Designing a minibinder against HNS binding protein

A lone histidine, the only ring-bearing side chain at the site, sat near the end of a helix in our target, HNS binding protein. Around it lay a helical surface mixing aliphatic, polar and charged residues.

The target sequence: MAITKRFKVSFEMTVKVDSETEVMIQERILDLARSVRDGESVSAQDKELLVQALTHGADGVVAFAVKQGIRNEIREMGSEHHGEGIKFSPATIREVK

The starting minibinder, 86 residues long: SEPEEIIKEIVKSSPEERQEKFKAAIEKFAEKAKNSKKARDEAFELAIYYLLELREKGPGGFDFLEFWAKDDIFEILRGVLISASQ

Every structure and binding effect described here came from prediction, and none from experiment. The starting design could not be placed confidently on the target. Each mutant was built from, and compared with, the best binder so far, which we will call the reference.

1. We began with leucines in place of Phe44 and Glu45 in binder helix 3, neither of which had reliable contacts. The mutant outperformed the start in silico and became the reference. Leu44 lay against target Lys47, and Leu45 against target Val36. Trading a charge for a hydrocarbon beside that valine plausibly helped, though the mutations were not separated.

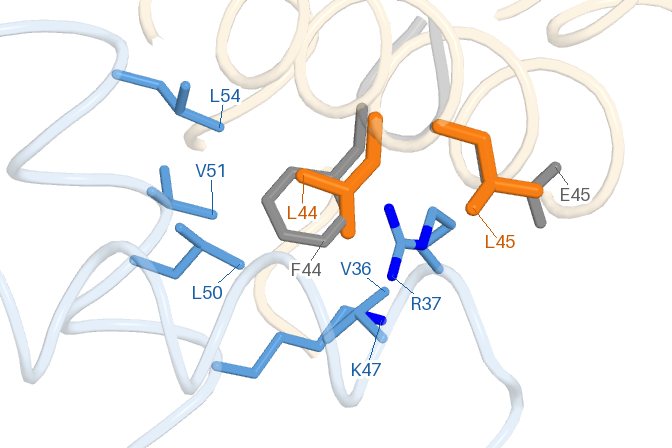
Leucines in place of Phe44 and Glu45 near target Val36 and Lys47, with old side chains gray, new ones orange and target residues blue. Dashes in these pictures mark polar contacts in a single prediction; the text goes by what most predictions agree on, which may be fewer bonds.

2. Next came valine in place of Ile48, which touched target Ala33, Val36 and Leu50. This was predicted to boost binding and was kept. Valine retained the first two partners and exchanged Leu50 for Arg37, perhaps because a shorter branch let the helices settle closer.

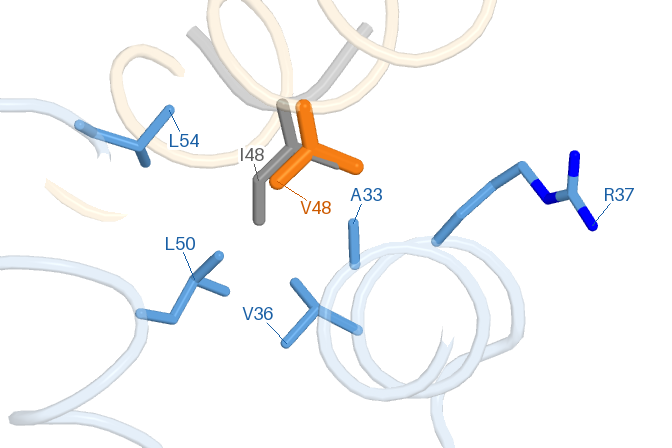
Valine in place of Ile48, with target Ala33, Val36, Arg37 and Leu50.

3. Tyrosine went in place of Ile82, a helix 5 residue that grazed target Thr55 and His56. Predicted binding was essentially unchanged, so the reference stood. The ring rested more fully on both, but added contact brought no evident benefit.

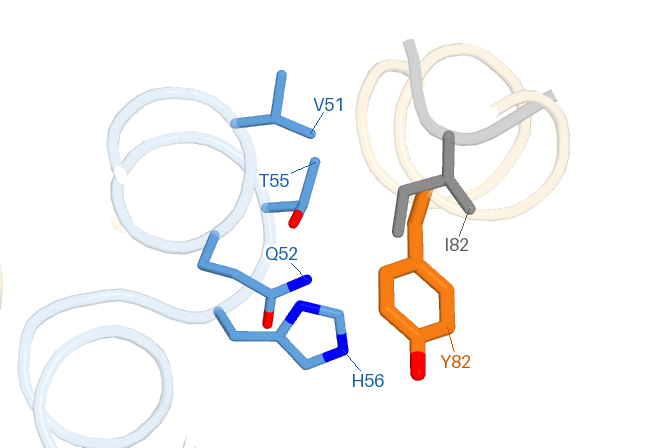
Tyrosine in place of Ile82, with target Thr55 and His56.

4. This mutant had glutamate in place of Leu45, which covered target Val36, and serines in place of Tyr49 and Glu56, which respectively leaned on and brushed target Arg37. It underperformed in silico and was dropped. Glu45 and Ser49 made only glancing contacts, and Ser56 none that lasted. Stripping cover from this patch probably cost more than glutamate could recover near an arginine.

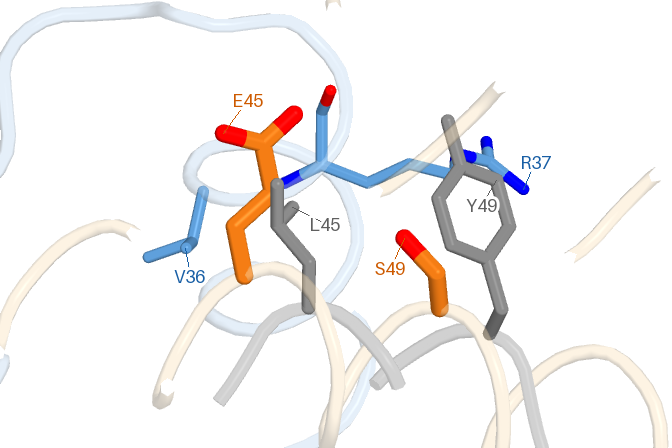
Glutamate in place of Leu45 and serine in place of Tyr49, with target Val36 and Arg37.

5. We then had glutamine in place of Tyr49, the partner of target Arg37, and lysine in place of Leu65, which skimmed target Gln26, Ala53 and Gly57. The mutant was predicted to bind more weakly and was discarded. No reliable docking remained, so we can only suspect the lost ring or the added charge.

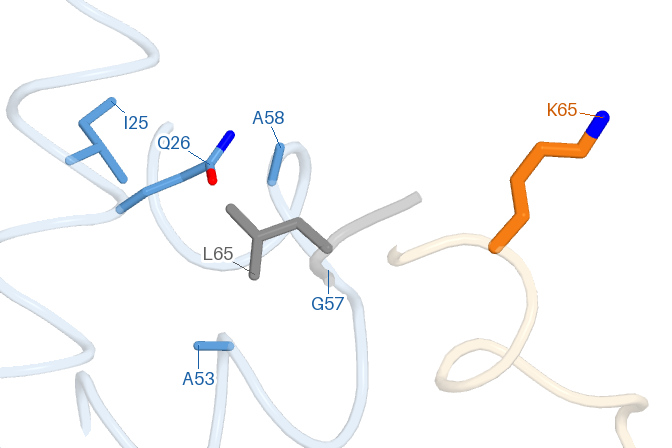
Lysine in place of Leu65, laid onto the earlier pose, with target Gln26, Ala53 and Gly57.

6. Methionine went in place of Leu52, tyrosine in place of Arg55, and leucine in place of Phe74. On the target, Leu52 had contacted Ala33, Arg34 and Arg37; Arg55 had touched Leu30 and formed a salt bridge with Glu27; and Phe74 had covered Thr55 and His56. The trio was predicted to diminish binding and was set aside. Met52 sat loosely, Tyr55 kept only Leu30, and Leu74 only Thr55, leaving several possible causes.

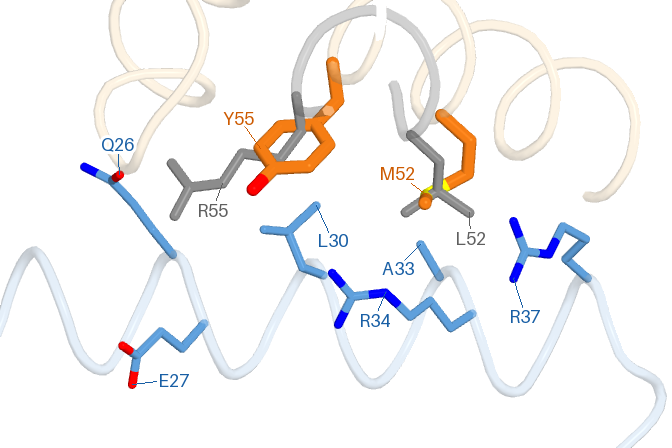
Methionine in place of Leu52 and tyrosine in place of Arg55, with target Glu27, Leu30, Ala33, Arg34 and Arg37.

7. Helix 4 received leucine in place of Phe64, which rested on target Leu30. The mutant performed about equally in silico, and phenylalanine stayed. Leucine met target Gln26 instead, suggesting that the ring was dispensable at this stage.

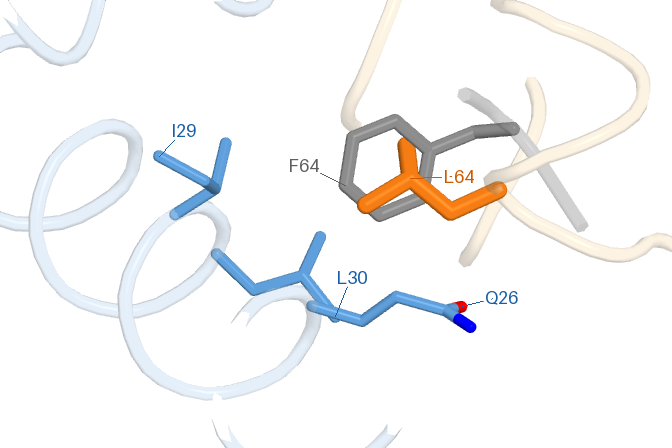
Leucine in place of Phe64, with target Gln26 and Leu30.

8. Now came tyrosine in place of Phe74, beside target Thr55 and His56, and phenylalanine in place of Leu81, beside target Val51. Predicted to bind more tightly, this mutant became the reference. Tyr74 extended its reach to target Leu54 and Gly57, while Phe81 kept Val51. Either larger side chain may have improved the fit against this helix.

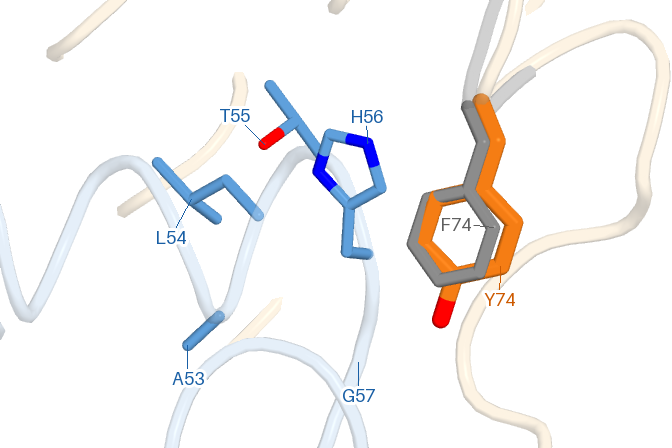
Tyrosine in place of Phe74, with target Leu54, Thr55, His56 and Gly57.

9. Tyrosine went in place of Arg78, which lay along target Thr55 and His56 and hydrogen-bonded to the Thr55 backbone. The mutation was predicted to diminish binding, so arginine stayed. Tyrosine kept both neighbours but lost the bond, suggesting that arginine's polar tip mattered.

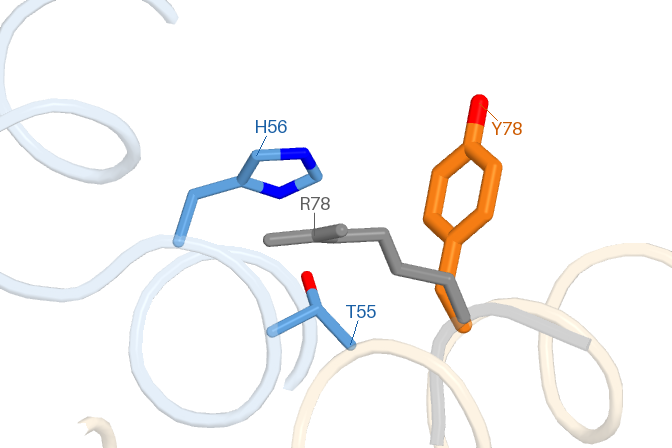
Tyrosine in place of Arg78, with target Thr55 and His56.

10. Then came valine in place of Leu51, which pressed against target Leu54. The mutant underperformed in silico and was dropped. Valine scarcely reached Leu54, and binder Ala47 lost contact with it too. The shorter side chain probably left a hydrophobic gap.

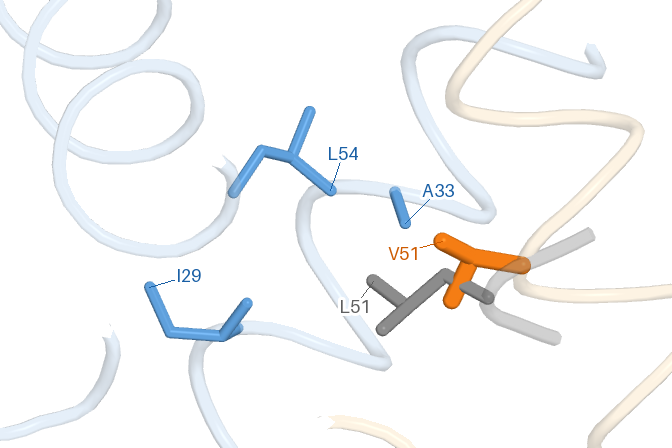
Valine in place of Leu51, with target Ile29, Ala33 and Leu54.

11. The original phenylalanine returned in place of Leu44, by now against target Val36. Predicted binding hardly moved, and leucine was retained. The ring added target Lys47, Leu50, Val51 and Leu54, but binder Leu45, Val48 and Phe62 each lost a contact, so gains and losses may have cancelled.

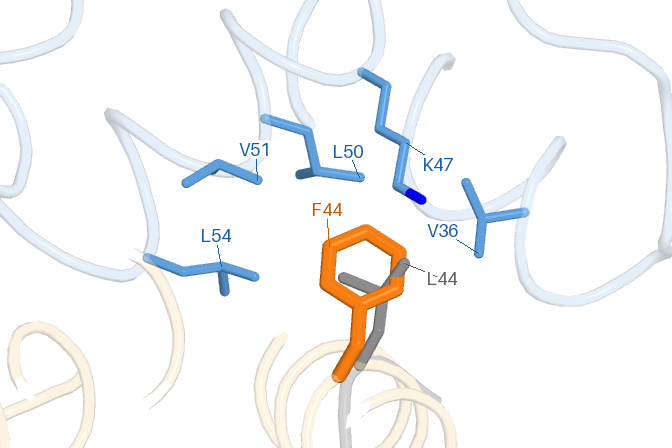
Phenylalanine in place of Leu44, with target Val36, Lys47, Leu50, Val51 and Leu54.

12. This mutant carried valine in place of Trp68, which touched target Leu54; methionine in place of Ile82, which had no steady partner; and aspartate in place of Ser85, which grazed target Glu48. It outperformed the reference in silico and replaced it. The binder shifted: Val68 kept Leu54, Met82 lay on target Lys47 and Glu48, and Asp85 formed a salt bridge with Lys47. Reduced bulk and the new charge pair could both have contributed.

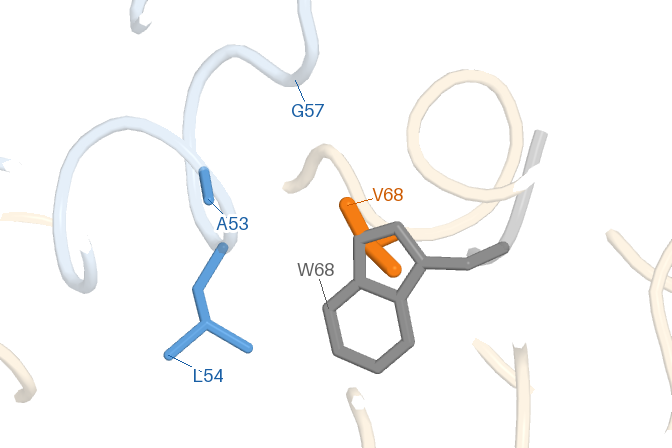
Valine in place of Trp68, with target Ala53, Leu54 and Gly57.

13. Glutamine went in place of Leu65, now seated on target Gly57 and Ala58. The mutant was predicted to bind far more weakly and was discarded. Glutamine only brushed those residues, and the binder moved. Like the earlier lysine, an amide was probably too polar for a surface offering little beyond backbone and a methyl group.

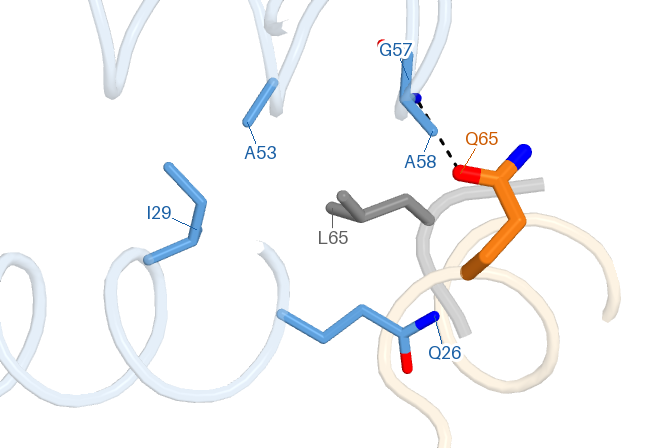
Glutamine in place of Leu65, with target Gly57 and Ala58.

14. Next were phenylalanine in place of Leu51, which met target Ile29, Ala33 and Leu54, and leucine in place of Arg78, now salt-bridged to target Glu48. The pair underperformed in silico and was not kept. Phe51 added target Leu30, but Leu78 moved to target Thr55 and His56, and binder Lys70 and Asp71 lost backbone hydrogen bonds as the pose changed. Either crowding or the missing charge could explain this.

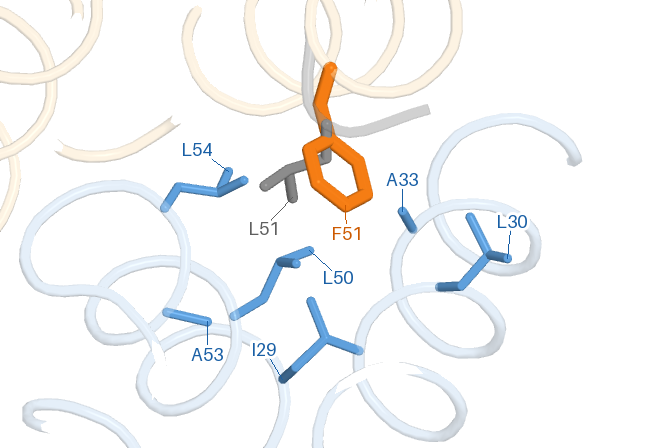
Phenylalanine in place of Leu51, with target Ile29, Leu30, Ala33 and Leu54.

15. Tryptophan went in place of Tyr49, against target Arg37, and methionine in place of Arg78, the partner of target Glu48. Together they were predicted to diminish binding sharply, and the reference stood. Trp49 kept Arg37, but Met78 made only faint contacts, and the same backbone bonds vanished. Losing arginine again seemed a likely cause, although tryptophan may have shared the blame.

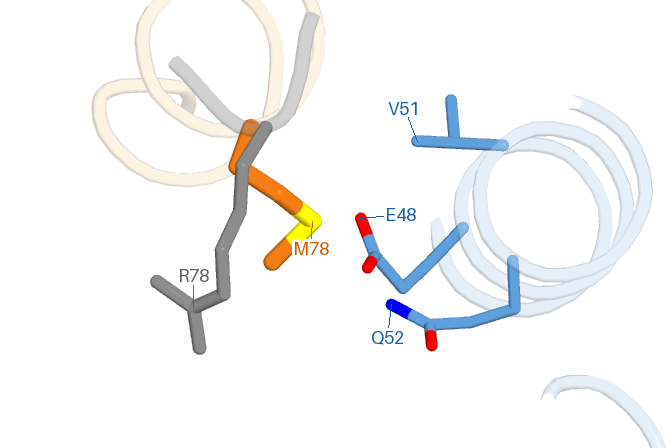
Methionine in place of Arg78, with the old binder laid onto the new pose, near target Glu48, Val51 and Gln52.

16. We next had valine in place of Ala47, which just reached target Leu54. This mutant underperformed badly in silico, so alanine stayed. Valine touched Leu54 more fully, yet binder Leu51, Leu65 and Ala69 each lost a contact. Its branch may have wedged the surfaces apart or disturbed the binder's helix.

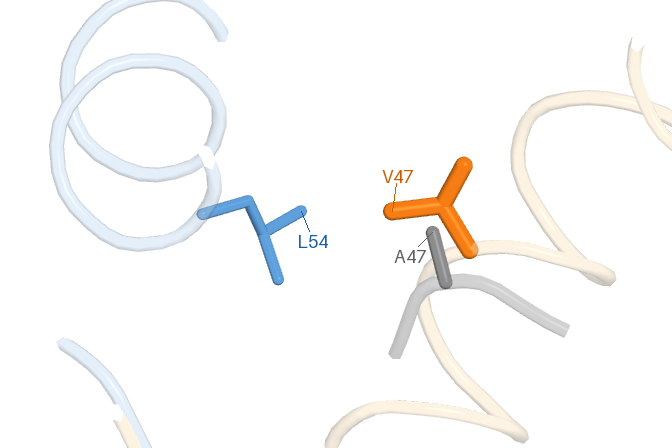
Valine in place of Ala47, with target Leu54.

17. Tyrosine went in place of Phe62, a loop residue touching target Val23 and bonded through its backbone to target Gln26. With it came leucine in place of Phe81, which spanned target Lys47, Leu50, Val51 and Leu54. Much weaker binding was predicted, and both were dropped. Tyr62 lost Val23, and Leu81 kept only Val51, so reduced hydrophobic cover at either spot was a plausible cause.

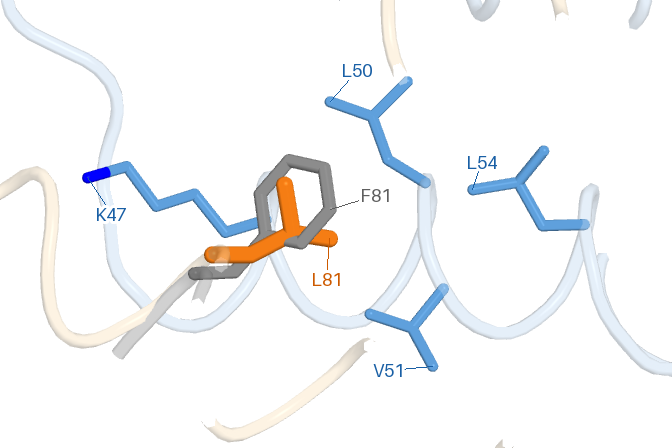
Leucine in place of Phe81, with target Lys47, Leu50, Val51 and Leu54.

18. Tryptophan returned in place of Val68, on target Leu54, with arginine in place of Ala69, on target Thr55 and His56. The mutant underperformed in silico and was set aside. Trp68 touched Leu54 and hydrogen-bonded to its backbone, but Arg69 found no stable partner, and the binder shifted. The combined bulk may have been too much here.

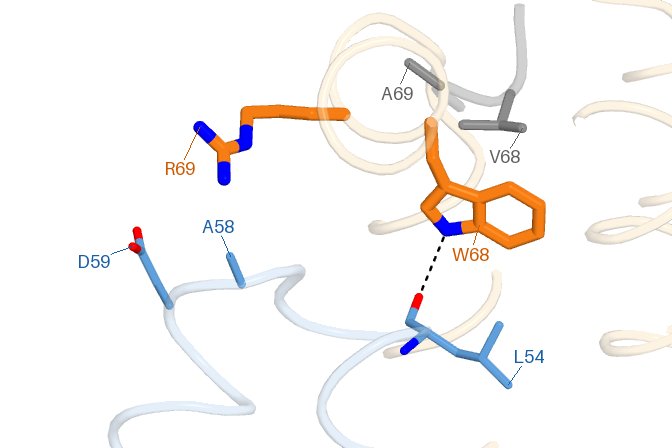
Tryptophan in place of Val68 and arginine in place of Ala69, with the old binder laid onto the new pose, near target Leu54, Ala58 and Asp59.

19. Tyrosine went in place of Arg55, this time alone; the arginine touched target Leu30 and paired with target Glu27. The mutation was predicted to boost binding and was kept. Tyrosine retained Leu30 without the salt bridge, while a shift in pose paired binder Arg40 with target Glu48 and binder Asp41 with target Lys47. Those pairs may explain the gain, and the setback in mutant 6 may have reflected its other mutations or the earlier reference.

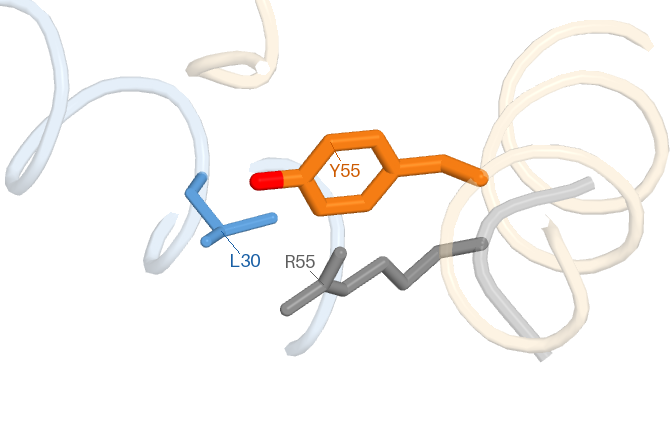
Tyrosine in place of Arg55, with the old binder laid onto the new pose, near target Leu30.

That mutant was the best overall, with a confidently modelled interface, and it far outperformed the start in silico.

Its sequence: SEPEEIIKEIVKSSPEERQEKFKAAIEKFAEKAKNSKKARDEALLLAVYYLLELYEKGPGGFDFLEFVAKDDIYEILRGVFMSADQ

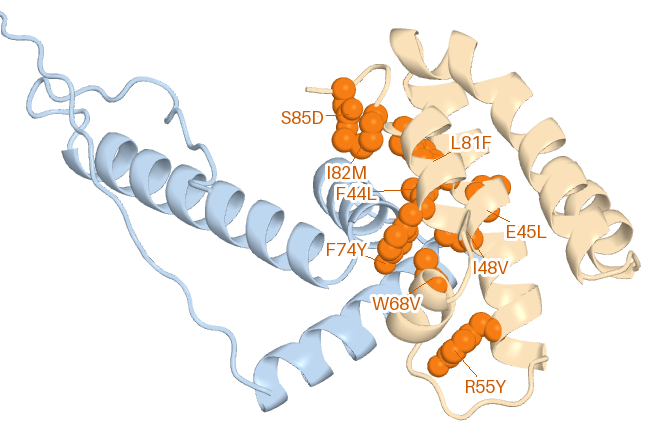
The whole final complex, with the target pale blue, the binder pale orange and side chains that differ from the start as orange spheres.

So what did this target want? The predictions favored a hydrophobic centre, with binder Leu51, Phe64, Tyr74 and Leu77 gathered around target Leu54, and Phe81 and Leu44 on target Val51. Binder Leu45, Val48, Tyr49 and Leu52 covered the target stretch from Ala33 to Arg37, Tyr55 met target Leu30, and nonpolar Leu65 lay against target Gln26, Ile29 and Ala53. The target's histidine ended up beside binder Met82.

Around that centre, the predictions favored complementary polar groups: binder Arg40 against target Glu48, Asp41 against target Lys47, Glu56 against target Arg34 and Arg37, and Arg78 bonded to the target's Thr55 backbone. Binder Asp85 finished near the like charge of target Glu48, a possible liability.

They disfavored replacing binder Arg78, shortening Leu51, putting a polar residue at binder position 65, and enlarging Ala47 or the pair Val68 and Ala69. Extra contact alone did not ensure tighter predicted binding, since a larger side chain sometimes cost its neighbours their own contacts.